# Designing a minibinder for a glycerol-3-phosphate responsive antiterminator

The target is the glycerol-3-phosphate responsive antiterminator from Pseudomonadota.

Target sequence: MITLLAKADKYVIVNIDSCNGLSQDKGGIDYIAETGAMGLLSTRLQTVQRAKKSGLVTMQKIFVTDRSTWLRSLHALEQSEPDYVQLMPAPMLAMLPQADRQRLPPIVASGFVSNEAQIRAALASGATAVSSSDSALWNLPLSSQ

Starting binder: MYPVKLRLGDGYVEFEVDSVIFVPEGDRWRPLLEVSNPRLVPTAGTDLEKMPRAVRAVVEAIQ

The predicted pose of the binder on its target:
């Protein structure tokens, strides 16, 4: 199963935390790598570290709920050094001090994004990209006309 | 969660789309898919015309 998604290396990130019955050890990460996916997303420090060793693009998901959780997330990111961070909820990005935002890897903002204005607000707050699970938004015109 | 099945060689690959990542690229949005449960299956593919625009754009680029 060497090239399961042969062109997916530019377009697809697997959320390993959402993969039913898949262990997040070397075997599970190798399974994802064999799909041809670009990389993986996880909340788990060890999983991100293992994925980096396997040569995948890595994204670590973090939650900004209070100051102590935020500080622990920054410490974890210093350990895992992911290629990207997915920051949830997206509106909290605007509330972070600029100095703290500048310590993050490139940011994918996620959560509470259901329209194009909210995408643009997150980008204006410093996100590199914006994720939405709202399927109505998946029909957004791809040209900015 | 949106299920997708793609023809790949003589079989199909199936996964669920959980989110779309919108990457600004000049005057366009470049979509990436955030997926779960990628697997090989022997069943027929998903109807492209029913897919949300961002999902279809990526599926067409992969195929």
């Amino acid at each position: 199963m060497i090239t399961l998604l042969a062109k997916a290396d530019k377009y697809v990130i697997v959320n390993i935390d959402s993969c039913n019955g898949l262990s997040q050890d070397k075997g599970g990460i190798d399974y994802i790598a064999e799909t041809g996916a670009m990389g993986l997303l996880s909340t788990r420090l060890q999983t991100v570290q293992r994925a980096k060793k396997s040569g995948l693009v890595t994204m670590q998901k973090i939650f900004v709920t209070d100051r102590s959780t935020w500080l622990r997330s920054l410490h974890a990111l210093e350990q895992s050094e992911p290629d990207y961070v997915q920051l949830m909820p997206a509106p909290m990005l605007a509330m972070l001090p600029q100095a703290d935002r500048q310590r993050l890897p490139p940011i994918v903002a996620s959560g509470f994004v259901s329209n194009e204005a909210q995408i643009r607000a997150a980008l204006a707050s410093g996100a590199t990209a914006v994720s939405s699970s709202d399927s109505a938004l998946w029909n957004l015109p791809l040209s900015s006309q | 969660m949106y299920p997708v099945k793609l023809r790949l060689g003589d079989g199909y690959v199936e996964f669920e789309v959980d989110s779309v990542i919108f990457v600004p690229e000049g005057d366009r949005w470049r979509p990436l898919l955030e997926v779960s449960n990628p697997r090989l299956v022997p069943t027929a593919g998903t109807d492209l015309e029913k897919m949300p625009r961002a999902v279809r754009a990526v599926v067409e680029a992969i195929q």

Every structure and binding outcome here is computed, and none is measured.

## The central strands and their neighbours

We begin with F22W/N37T/I62W, which ranks worse than the starting design, our baseline. On the binder's second strand, W22 trades target L137 for W138 and L142. Loop residue T37 loses the hydrogen bond to the backbone of target N20, and helix residue W62 shifts from target K7 and A8 to K10 and V12. Any of these could be responsible.

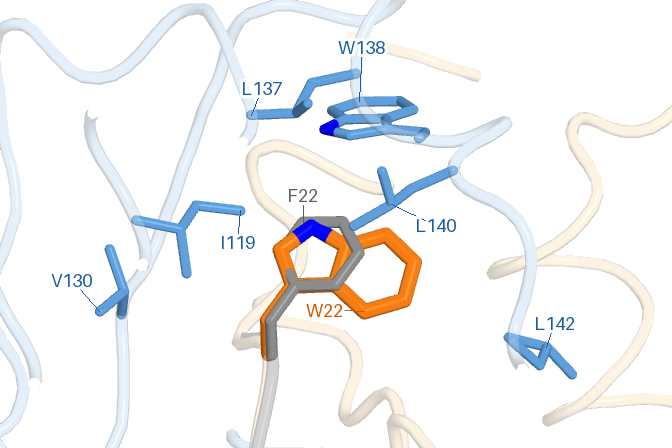
F22W beside target I119, V130, L137, W138, L140 and L142, with the old side chain gray, the new one orange and target residues blue. Dashes in these pictures mark polar contacts in a single prediction; the text goes by what most predictions agree on, which may be fewer bonds.

R28K/R30I/V55M ranks about the same, so the baseline stays. On the third strand, positions 28 and 30 hardly engage the target before or after. In the helix, M55 rests on target W138 as valine does, suggesting room for different nonpolar shapes.

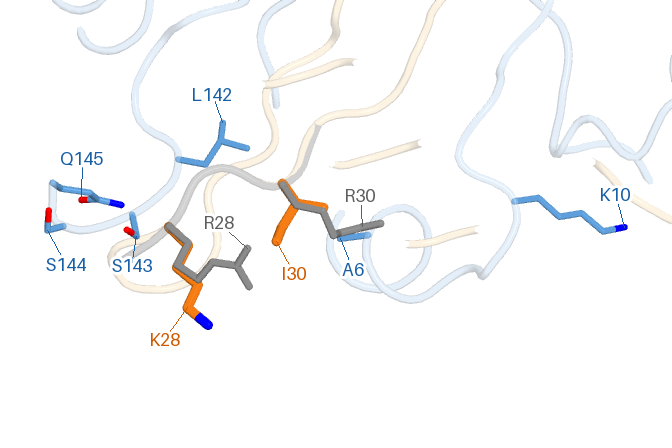
R28K and R30I near target A6, K10 and L142 through Q145.

D27T/P31D/L33V is a poorer predicted binder. Loop residue T27 gains a backbone hydrogen bond to target S144, and V33 keeps the strand pairing with target Y11 and I13. But D31 gives up proline's contact with target L142, plausibly because a carboxylate makes a poor partner for leucine.

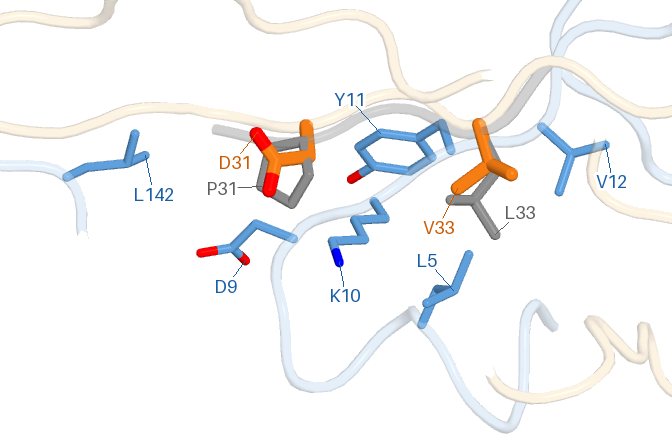
L33V and P31D with target L5, D9 through V12, and L142.

L33K/P38W/L40A is predicted to weaken binding sharply. K33 forms a salt bridge with target D9, and position 40 stays peripheral. W38 leaves proline's place against target V14 and T35 for C19, L22 and Y31. The whole pose shifts, perhaps to accommodate the large ring, and binder N37 loses its hydrogen bond.

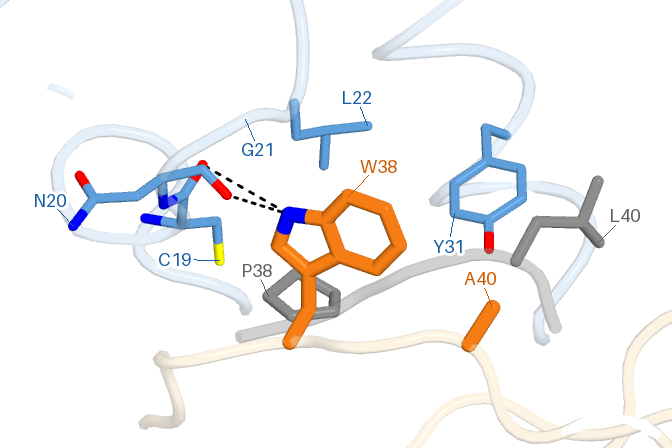
P38W and L40A near target C19 through L22 and Y31, with the old binder laid onto the new pose.

V20I/N37F/R53E ranks worse. I20 preserves valine's contacts with target S132 and W138, while F37 swaps the bond to target N20 for packing on C19. In the helix, E53 loses arginine's entire hold on target W138, N139, P141 and L142.

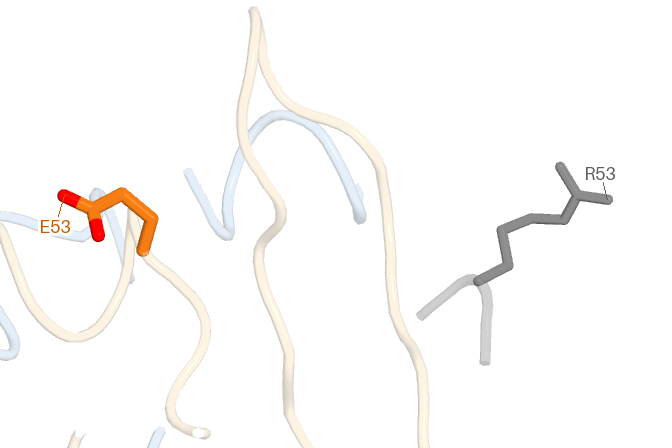
R53E, with the old binder laid onto the new pose and no target residue near enough to draw.

V35L/N37L/P52M is a far poorer predicted binder. In the baseline, V35 lies against target V12 and V14, N37 bonds to target N20, and P52 sits on target W138. The candidate has no reliable modelled placement, so we cannot trace what goes wrong.

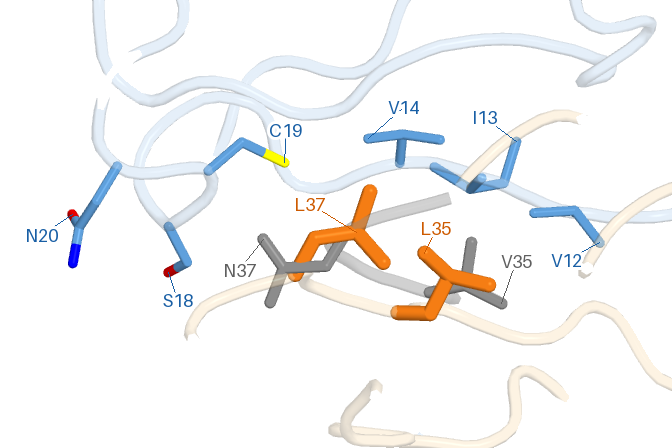
V35L and N37L with target V12 through V14 and S18 through N20.

## The target surface around V14, T35 and Y11

L8F/V35A/A61E is predicted to improve binding and becomes the baseline. On the first strand, F8 moves from target L4 to E34, T35 and G36. A35 keeps its backbone bonds to target I13 and N15 but releases V12 and V14, which binder F15 now covers. The smaller side chain may make room for that ring. Helix residue E61 adds a hydrogen bond to target Y11. The credit belongs to the set.

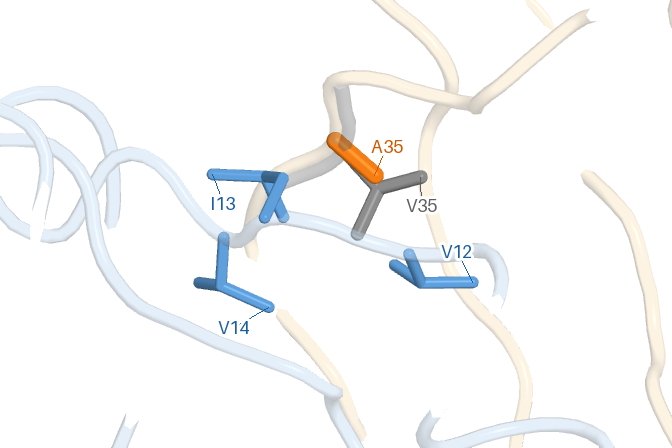
V35A beside target V12, I13 and V14.

With R7K/A57G, the ranking is essentially unchanged, and we keep the baseline. Position 7 loses only a glancing contact with target A8, and position 57 still just brushes target L142.

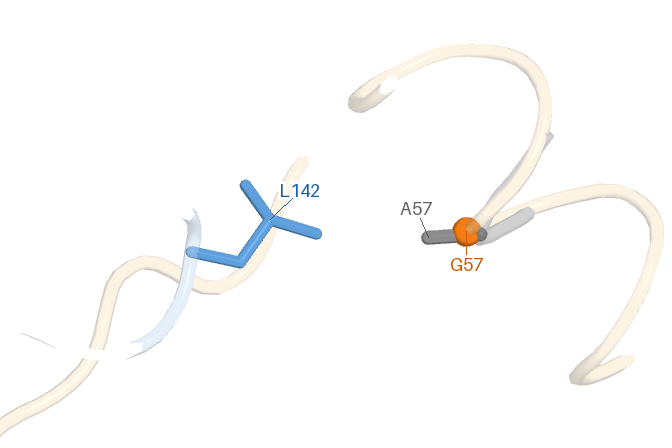
A57G beside target L142.

L6I/P38S ranks far worse. Position 6 has little contact to lose. S38 retains the backbone bond to target Y31 and packing on T35, but lets go of V14, while binder F8 loses its patch. Serine is smaller and more flexible than proline, so this loop may be less well anchored.

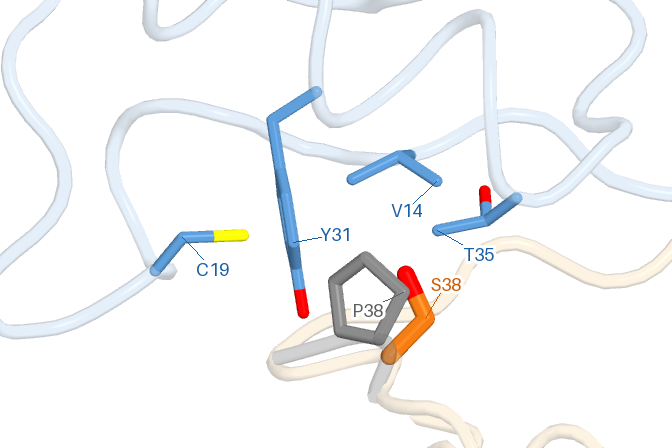
P38S with target V14, C19, Y31 and T35.

P31A/L32K/E61D is predicted to impair binding. K32 adds a hydrogen bond to the backbone of target K10, and both K32 and D61 stay on target Y11. A31, like the earlier aspartate, loses target L142, as does binder R53. That lost nonpolar cover is a plausible cause.

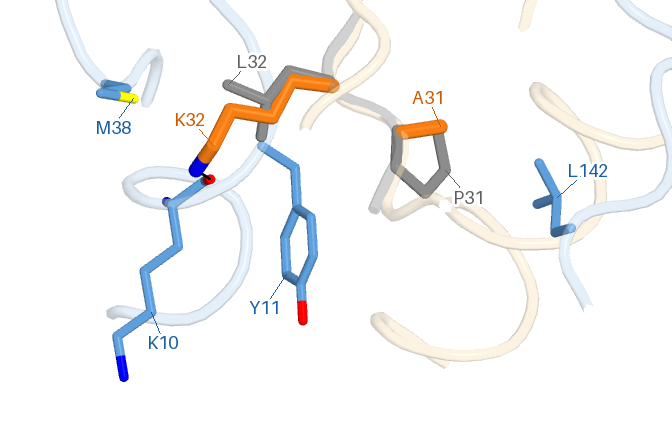
L32K and P31A with target K10, Y11, M38 and L142.

## The target segment from W138 to L142 and its surroundings

F8R/V17I/R53P ranks level with the baseline, which stays. R8 still lies along target T35 and G36 and bonds to the backbone of E34, while I17 keeps target W138. P53 retains only packing on target N139. So arginine's network at 53 may be dispensable, unless the other mutations compensate.

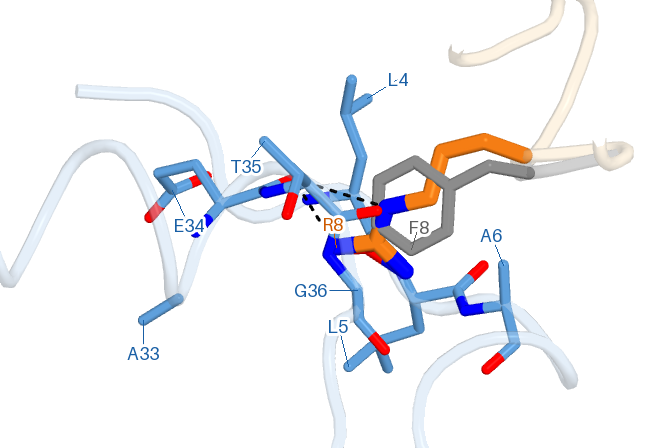
F8R with target L4 through A6 and A33 through G36.

P31V/L40P/V55I is a better predicted binder, and we carry it forward. V31 holds target L142, and the longer I55 turns what is by now a marginal contact with target W138 into steady packing. Both put branched hydrocarbon against nonpolar surface, which may explain the gain. P40 remains peripheral. Binder W29 loses its hydrogen bond to target E116, so that bond appears unnecessary.

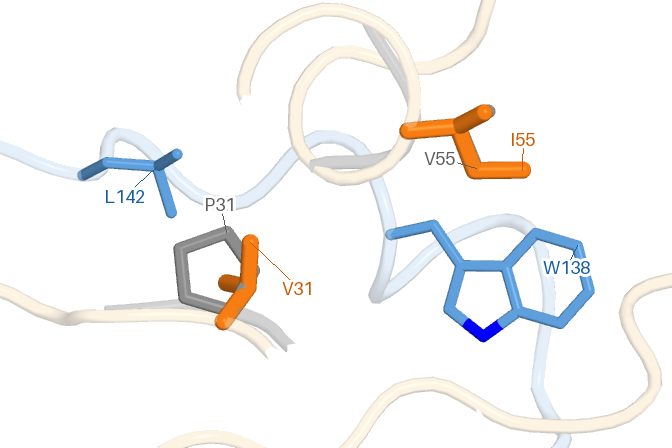
P31V and V55I with target W138 and L142.

F8V/V20P ranks worse. The shorter V8 keeps target T35 but no longer reaches G36. P20 maintains the contacts with target S132 and W138 and adds L4, yet neighbouring binder I21 loses target S131. Proline may sit awkwardly in this strand.

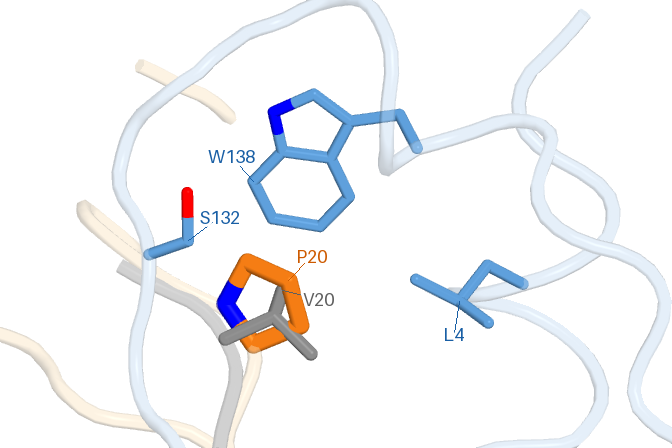
V20P with target L4, S132 and W138.

## The periphery and the flanks of the paired strands

K5R/E25D is predicted to strengthen binding and becomes the baseline. Both mutations preserve charge, and neither strand position makes a lasting target contact before or after. The contacts do not explain this gain.

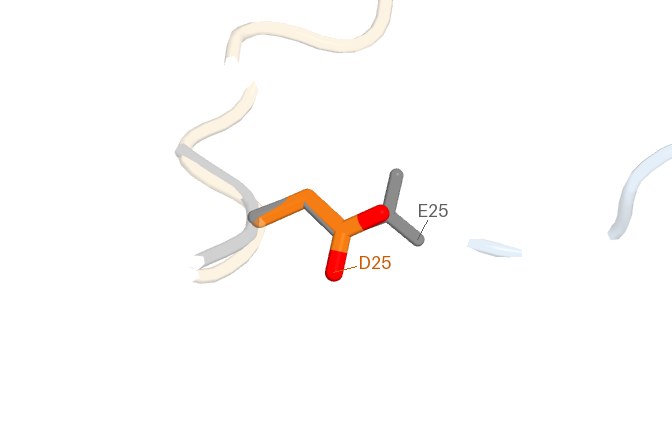
E25D, with no target residue near enough to draw.

N37H/A57T is a poorer predicted binder. H37 keeps the bond to target N20, adds one to the backbone of S18 and packs on C19, while T57 now reaches target L142. Contacts only increase, leaving the decline unexplained.

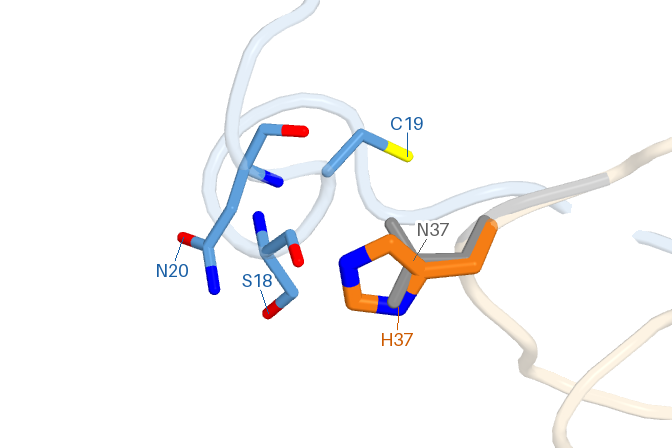
N37H with target S18, C19 and N20.

V20Y/E61Q/I62V is predicted to weaken binding greatly. Y20 adds a hydrogen bond to target W138, and Q61 keeps its bond to target Y11, but the shorter V62 nearly loses Y11. Nearby, binder W29 comes off target L142 and binder R53 loosens from N139. The bulky tyrosine may be disturbing that segment.

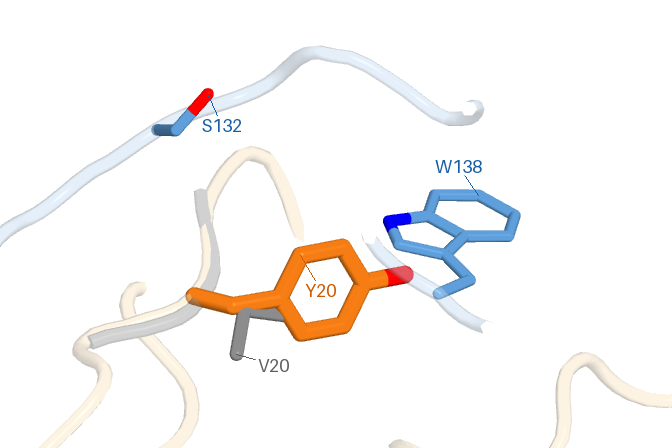
V20Y with target S132 and W138.

## The whole interface

The best design is the baseline reached with K5R/E25D, which also carries L8F/V35A/A61E and P31V/L40P/V55I. It ranks far better than the start, with a confidently predicted interface.

Final binder: MYPVRLRFGDGYVEFEVDSVIFVPDGDRWRVLLEASNPRPVPTAGTDLEKMPRAIRAVVEEIQ

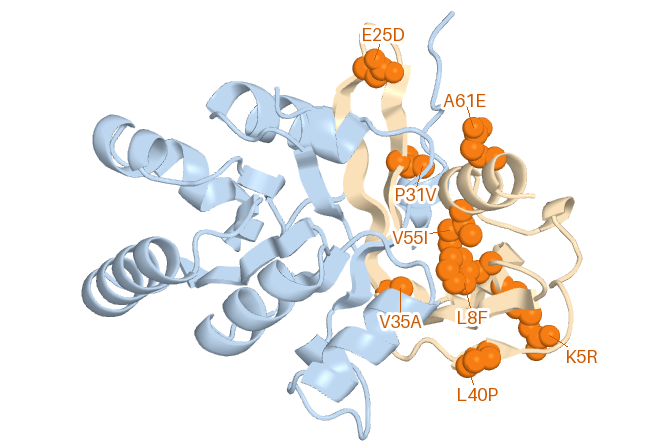
The final complex, with the target pale blue, the binder pale orange and side chains that differ from the start as orange spheres.

What does this target want? The predictions favor a framework of backbone pairing: binder V20 and F22 with target S132 and V130, and binder L33 and A35 with target Y11, I13 and N15.

Around it, they favor fitted nonpolar side chains. Binder F22 and W29 cover the patch around target I119 and L140, V31 meets target L142, and I55 meets target W138. A small residue at 35 goes with binder F15 lying on target V12 and V14. Position 8 seems to need enough reach to span target T35 and G36, as phenylalanine and arginine do. Among polar contacts, the best design pairs binder E34 with target Q86 and S131, N37 with target N20, and E61 with target Y11.

The predictions favor keeping binder V20, N37 and especially P38, since every candidate replacing one ranks worse, and avoiding alanine or aspartate at 31. These mutations always come in company, so each preference is an inference. An extra hydrogen bond or salt bridge does not by itself guarantee a better predicted binder.